Student: How does a binder grip a surface made largely of leucines and aromatic rings, where polar partners are scarce?

Tutor: It has to bury greasy side chains against matching shapes without stranding polar groups away from water. That is the problem at this site on a cell division protein. Every structure and binding effect we discuss is a computational prediction, with no measurement behind it.

Student: Here is the target sequence: MALIHLETFIQAPAARCFDLSLNVDAHSQSLSKSHERPVAGVTSGMMKLGDTVTWEATHFGIRQHLTSEITVYKRPTRFTDEMVKGAFHEIKHSHEFVPQSEGTLMIDEFRFRAPLGVLGRLAEMLFLTQYMKKQLLIRNAYLKQTAEAEEVRAI

And here is the starting binder, a helical miniprotein: EEEEEFERLFLENPAEGWELFLLFLEAVREIMRNGGSEEEREAIRAMARATFRLENATDPEERRRLRRELRAMFLRFIRRYRRRRRRRR

Folding the sequences together gives this model.
Amino acid sequence: MALIHLETFIQAPAARCFDLSLNVDAHSQSLSKSHERPVAGVTSGMMKLGDTVTWEATHFGIRQHLTSEITVYKRPTRFTDEMVKGAFHEIKHSHEFVPQSEGTLMIDEFRFRAPLGVLGRLAEMLFLTQYMKKQLLIRNAYLKQTAEAEEVRAI
Amino acid sequence: EEEEEFERLFLENPAEGWELFLLFLEAVREIMRNGGSEEEREAIRAMARATFRLENATDPEERRRLRRELRAMFLRFIRRYRRRRRRRR
């Protein structure tokens, strides 16, 4: 099982970070360069416990579909989404939002397993984990920028 | 040298790195279905063993060394296969 752990400090309240992370429209905007868009399930607005969304995206020149479900939901502190259908053997992404004196520490634990047995594990070790980490960093940078901009406007 | 090239391809230019991995998958399929040289088969087995070794390693320094070795094996294998494939135009 491949694991990516990220920590991102966001100068915004935990609830804003939490809600933005579950906003399907914000997610689409954060990865627009990969042409990621929702095509089934909750296709706009906010996801809640048990909700699913099917994402269509282009990765490595290949159009793919991935369906995720919200399996843990504890606003504003944490939620988990898990792949229920897609090209991977397993994906589980836990999100945690820890209040700090000047903002929120957002913690990502992204676990995945590529298909094809040993060949998949080879891909995980060669490059795929780094590729996934890059995509998460792009998403997190967008969320940070957006949450912080909204906080300034609210004042 | 080989680690630097791997980093350039997969970390800096992931689309190019992915194309090489797809070619690798094609190479493995061809060799396993149609028979390759014993050297080609052993290279695939060696990479599988290195992958398993890396999965079970817990020491960070050993993991870095094994990963470099695996990446070098991959690049040498795929360069050799690309030369063989070009001869079949």
């Amino acid at each position: 099982m491949a694991l990516i752990h990220l920590e991102t400090f966001i100068q915004a309240p935990a609830a804003r970070c939490f809600d933005l992370s579950l906003n399907v429209d914000a997610h689409s905007q954060s990865l627009s360069k990969s042409h990621e868009r929702p095509v089934a399930g909750v296709t706009s607005g906010m996801m809640k416990l048990g909700d699913t969304v099917t994402w269509e995206a282009t990765h490595f020149g290949i159009r793919q579909h991935l369906t995720s479900e919200i399996t843990v939901y504890k606003r504003p502190t944490r939620f988990t989404d898990e792949m229920v259908k897609g090209a991977f053997h397993e994906i589980k992404h836990s999100h945690e939002f820890v209040p700090q004196s000047e903002g929120t520490l957002m913690i990502d634990e992204f676990r995945f397993r590529a298909p094809l047995g040993v060949l998949g594990r080879l891909a995980e070790m060669l490059f795929l984990t780094q590729y996934m980490k890059k995509q998460l960093l792009i998403r997190n940078a967008y969320l940070k920028q957006t949450a912080e901009a909204e906080e300034v406007r609210a004042i | 040298e080989e680690e630097e090239e791997f980093e350039r391809l997969f970390l800096e230019n992931p689309a190019e790195g992915w194309e090489l991995f797809l070619l690798f998958l094609e190479a493995v399929r061809e060799i396993m279905r149609n028979g390759g040289s014993e050297e080609e088969r052993e290279a695939i087995r060696a990479m599988a063993r290195a992958t398993f070794r890396l999965e079970n390693a817990t020491d960070p320094e050993e993991r870095r060394r094994l990963r470099r070795e695996l990446r070098a094996m991959f690049l040498r294998f795929i360069r050799r296969y690309r030369r063989r494939r070009r001869r079949r135009r």

The first round is F21V. The binder's Phe21, in helix 2, rests on the target's Ala123, Leu126 and Phe127. Would that be a predicted gain or loss for binding?

Tutor: Neither one, so the starting design remains the current lead. The binder shifts, and Val21 meets the target's Phe127 and Leu128. The binder's Trp18, Arg29 and Met47 find new contacts, while its Arg71 and Phe74 give up interactions with target Leu126. These changes may roughly cancel.

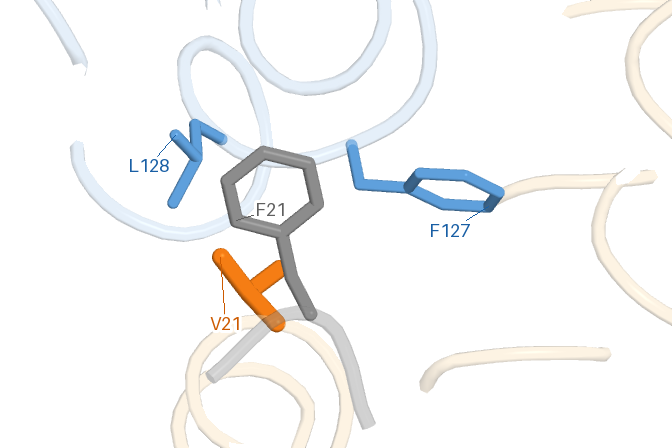
F21V near target Phe127 and Leu128, with the old binder laid onto the new pose, the old side chain gray, the new one orange and target residues blue. Dashes in these pictures mark polar contacts in a single prediction; a bond that most other predictions lack is treated as absent in the text.

Student: Next is F21Q/F24Y. Phe24, also in the binder's helix 2, touches target Leu122. Tell me whether this variant is predicted to gain or lose affinity.

Tutor: It loses affinity in the prediction, and no reliable pose emerges. A polar glutamine may be uncomfortable in Phe21's greasy surroundings, but this pair cannot tell us which replacement is responsible.

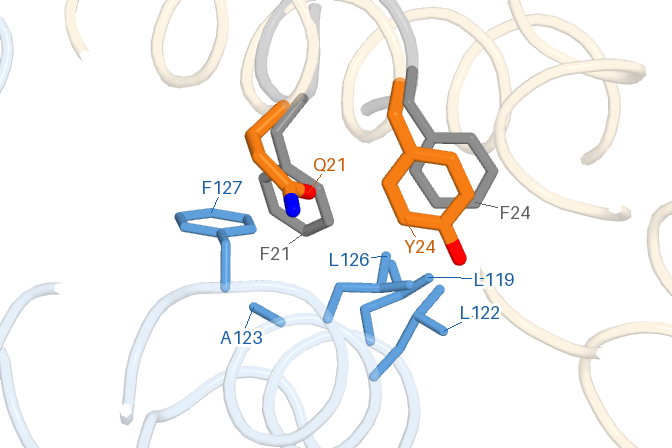
F21Q/F24Y laid onto the earlier pose, near target Leu122, Ala123, Leu126 and Phe127.

Student: The binder's Glu55, in helix 3, forms a salt bridge with target Arg121 and touches Met125. Its Phe74, in helix 4, lies against target Leu126. What would you expect from E55K/F74I?

Tutor: Expect much weaker binding, with no trustworthy pose. Lysine could repel Arg121, and isoleucine cannot supply a ring's broad face. Either or both might matter.

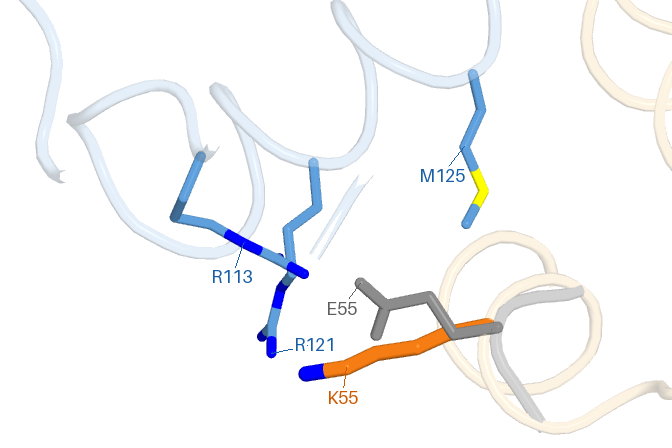
E55K laid onto the earlier pose, near target Arg113, Arg121 and Met125.

Student: Would you expect F24V alone, at the position touching target Leu122, to help the binder engage?

Tutor: No, it should hinder engagement, and the model cannot place the binder with confidence. Valine is still hydrophobic, so the likely trouble is its short reach or branched shape.

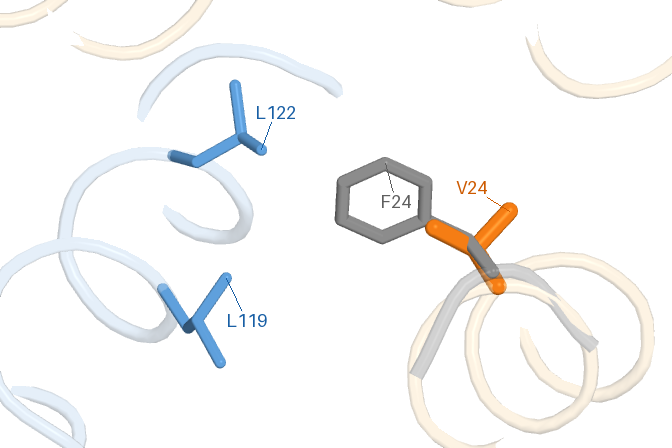
F24V laid onto the earlier pose, near target Leu119 and Leu122.

Student: The binder's Leu25, in helix 2, contacts target Leu119. What would you expect L25P to do to binding strength, if anything?

Tutor: Probably nothing much, and the current lead stays. Pro25 still meets Leu119, although the binder's Thr51 loses touch with target Arg121. Proline usually strains a helix, so the retained contact only partly explains this tolerance.

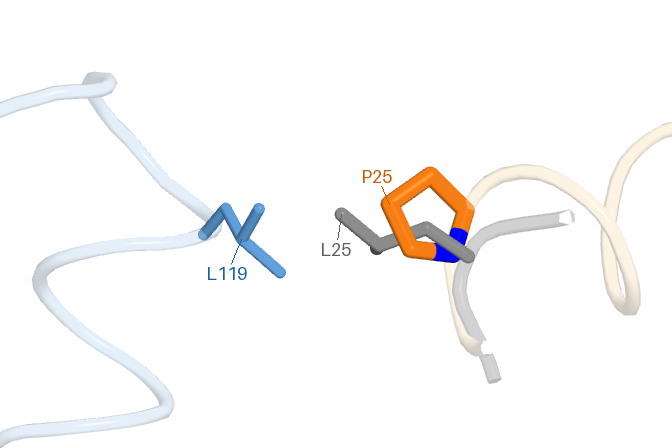
L25P beside target Leu119, with the old binder laid onto the new pose.

Student: E55A removes the binder's acid that pairs with target Arg121. Is that a predicted gain or loss?

Tutor: Neither one. Ala55 only grazes the target's Arg121 and Met125, so the salt bridge seems dispensable. Perhaps water competes well enough for those charges that pairing them earns little.

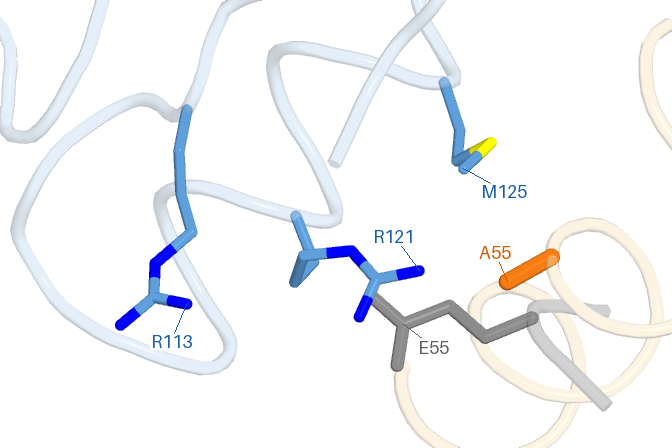
E55A with target Arg113, Arg121 and Met125.

Student: Now F6M/F24D. The binder's Phe6, in helix 1, rests on target Leu126, and Phe24 on Leu122. Does the modelled affinity rise or fall?

Tutor: It falls sharply, leaving no dependable pose. Putting aspartate's charge against a leucine is a plausible cause, but the methionine's share is unknown.

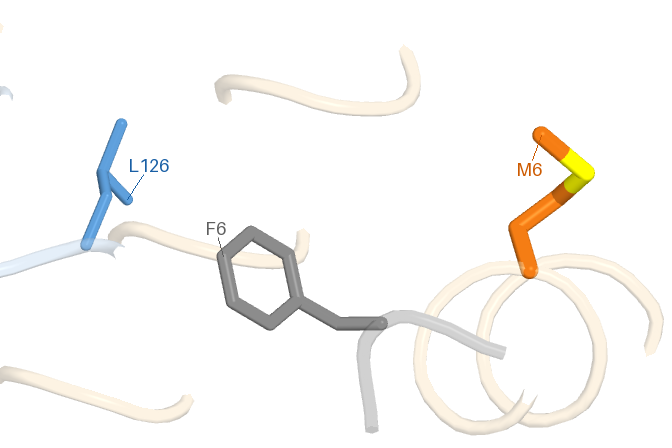
F6M laid onto the earlier pose, beside target Leu126.

Student: Back to Glu55 and its contacts with target Arg121 and Met125. What would you expect if E55Q were applied to the binder?

Tutor: Expect roughly unchanged binding. Gln55 lies against both residues without a salt bridge. As with alanine, it seems that this position needs no negative charge. We still have the starting design as the current lead.

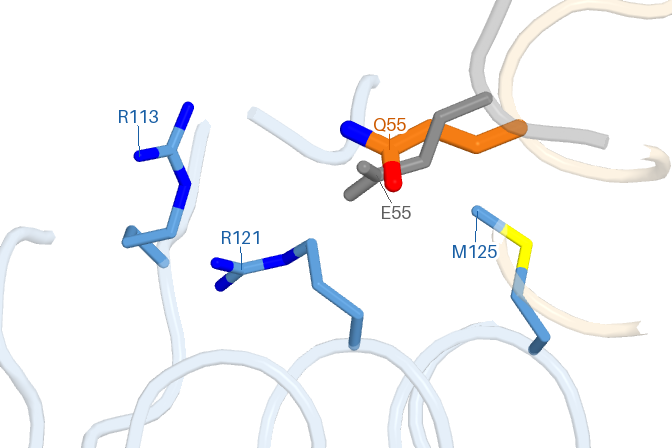
E55Q with target Arg113, Arg121 and Met125.

Student: The binder's Phe10, in helix 1, sits against target Phe127. Would you expect F10N to help engagement?

Tutor: Yes, it should help greatly, and this variant becomes the current lead. Asn10 still touches Phe127, but the pose moves. The binder's Trp18 now contacts target Ala87 and Tyr131, and its Leu20 reaches Phe127, while its Arg71 loses a hydrogen bond to the backbone of target Leu126. My inference is that the bulky ring kept helix 2 from settling into a better position.

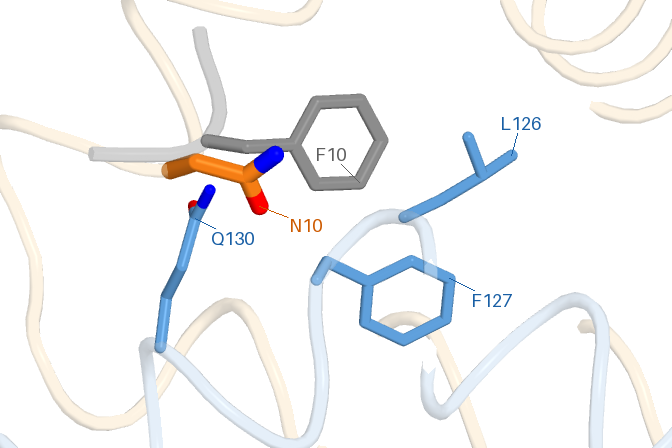
F10N with target Leu126, Phe127 and Gln130.

Student: On that background comes A15D/F24Y, both in the binder's helix 2. Ala15 just brushes target Tyr131, and Phe24 now touches Leu119 and Leu122. What should this do to binding strength?

Tutor: Probably strengthen it, and both replacements join the current lead. Asp15 forms a salt bridge with target Lys134. Tyr24 keeps both leucine contacts, adds target Ala123 and hydrogen-bonds to the backbone of Leu119. The binder's Arg67 also bonds to the backbone of target Leu126, while its Val28 leaves Leu119.

Tyrosine plausibly suits this spot by keeping the ring and adding a hydroxyl with a partner. Still, neither replacement can take the credit alone, and tyrosine fared worse alongside Gln21 in the starting design.

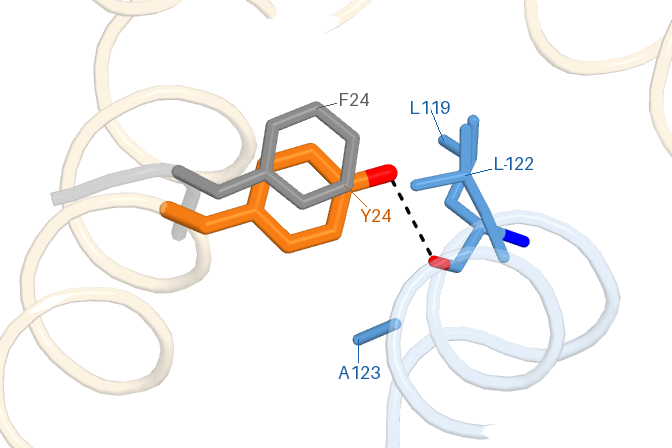
F24Y with target Leu119, Leu122 and Ala123.

Student: The binder's Phe74 now contacts target Leu122, Leu126 and Phe127. Would F74I by itself be a predicted gain or loss?

Tutor: A large loss, so Phe74 stays. Ile74 keeps Leu122 and Phe127 but misses Leu126. Some contacts appear elsewhere, yet the binder's Tyr24 loses target Leu122, its Trp18 loses Ala87, and its Arg67 loses the backbone bond. The ring seems to span this patch and steady its neighbours. This replacement may also have contributed to the E55K/F74I result.

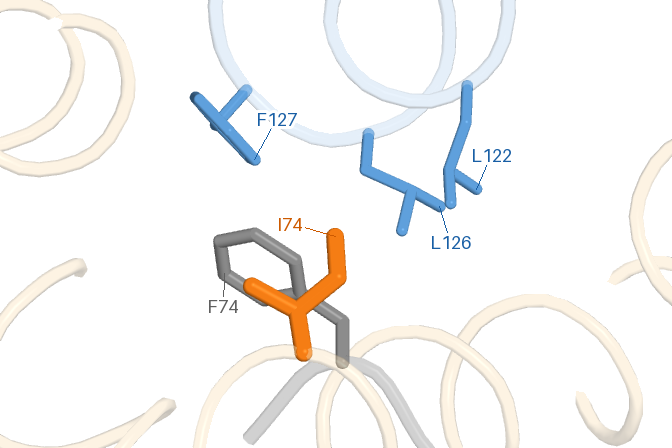
F74I with target Leu122, Leu126 and Phe127.

Student: The binder's Trp18, in helix 2, touches target His59, Ala87, Phe88 and Tyr131. Tell me whether W18M is predicted to gain or lose affinity.

Tutor: It gains predicted affinity and is carried into the current lead. Met18 keeps His59, Phe88 and Tyr131 and lets go of Ala87. A flexible chain may fit among these rings more easily than a rigid indole, though the contacts alone do not explain the gain.

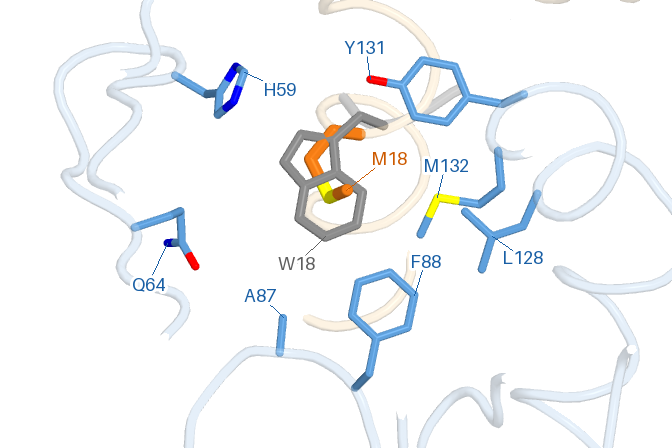
W18M with target residues including His59, Ala87, Phe88 and Tyr131.

Student: The binder's Ala48, in helix 3, is only just in reach of target Val118 and Leu119. Its Arg71, in helix 4, now merely skims Leu126. What would you expect from A48V/R71A?

Tutor: Expect about the same binding, so neither is kept. Val48 settles against Val118 and Leu119, and the binder's Phe52 also reaches Val118, while Ala71 stays marginal. Extra hydrophobic contact evidently need not bring a predicted benefit.

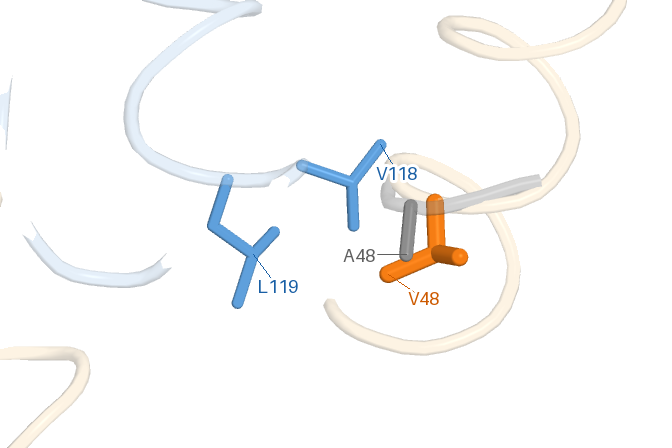
A48V with target Val118 and Leu119.

Student: Would you expect R71A alone, at that faint contact with target Leu126, to help?

Tutor: No, predicted engagement seems unaffected. Alanine hardly touches Leu126 either, so the arginine appears to contribute little in this pose. That also suggests that Val48 had no sizeable benefit hidden in the previous round.

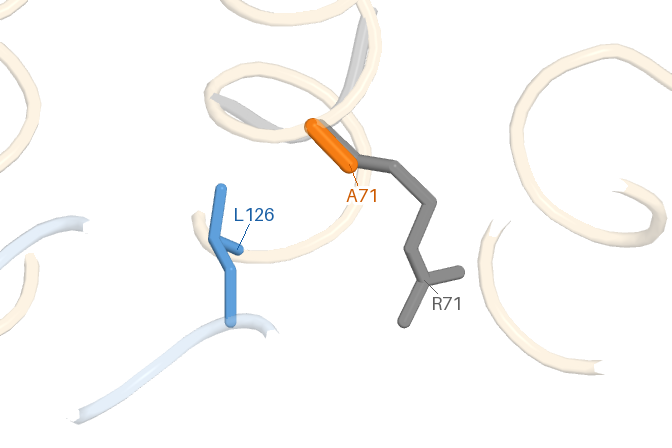
R71A beside target Leu126.

Student: The binder's Glu12 sits in the loop after helix 1, without lasting target contact. What would E12P do to predicted binding?

Tutor: Probably nothing, and the current lead is unchanged. Pro12 makes no stable contact either. Loops often accommodate proline, and there is no interaction with the target here to lose.

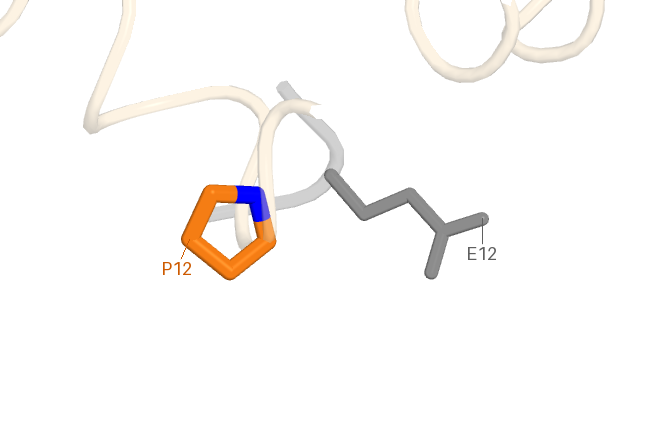
E12P with the old binder laid onto the new pose and no target residue close enough to draw.

Student: The binder's Phe21 now lies among target Phe88, Ala114, Pro115, Ala123, Phe127 and Leu128. Would F21I be a predicted gain or loss?

Tutor: A large loss. Ile21 keeps Ala123, Phe127 and Leu128 but no longer reaches Phe88, Ala114 or Pro115. The binder's Met18 trades Phe88 for Phe127 and Leu128, and its Leu20 and Phe74 both lose Phe127. Valine was tolerated in the starting design, where Phe21 sat differently. The ring probably became important once it filled this deeper pocket.

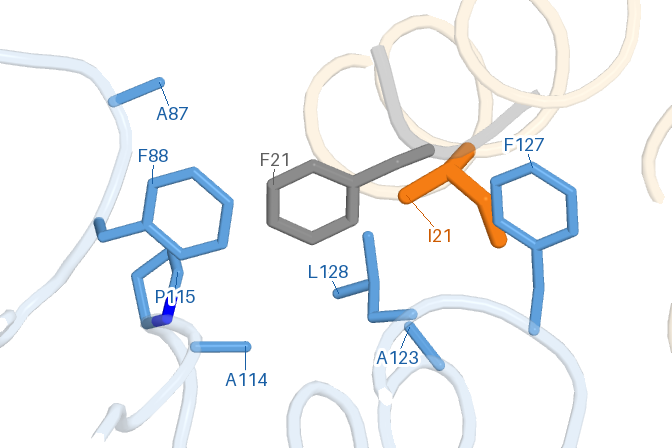
F21I with target residues including Phe88, Ala114, Pro115, Ala123, Phe127 and Leu128.

Student: Which design is best overall?

Tutor: The one carrying F10N/A15D/W18M/F24Y. It has a confidently modelled interface and is predicted to bind far better than the start. Its sequence is: EEEEEFERLNLENPDEGMELFLLYLEAVREIMRNGGSEEEREAIRAMARATFRLENATDPEERRRLRRELRAMFLRFIRRYRRRRRRRR

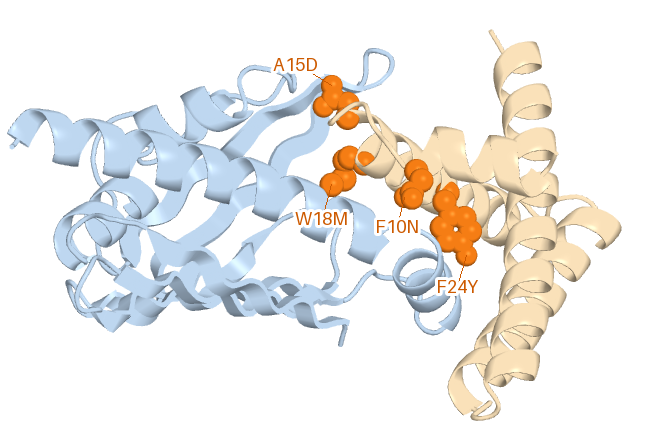
The final complex, with the target pale blue, the binder pale orange and side chains that differ from the start as orange spheres.

Student: So what does this target want from a binder?

Tutor: The predictions favor hydrophobic packing led by the binder's helix 2 and supported by helices 3 and 4. They favor phenylalanine at binder position 21, reaching toward target Phe88 and Pro115, and at 74, spanning target Leu122, Leu126 and Phe127. Position 24 suits an aromatic ring, with tyrosine able to bond to the target's Leu119 backbone. Methionine is preferred to tryptophan at 18, and asparagine to phenylalanine at 10. Aspartate at 15 may help, but it arrived with Tyr24, and its salt bridge is not among the final model's contacts.

Binder positions 12, 25, 48, 55 and 71 tolerate some change. In this pose, the predictions argue against swapping the rings at 21 and 74 for smaller branched side chains. The earlier rounds warn against the same at 24 and, less certainly, against charge there or a polar side chain at 21.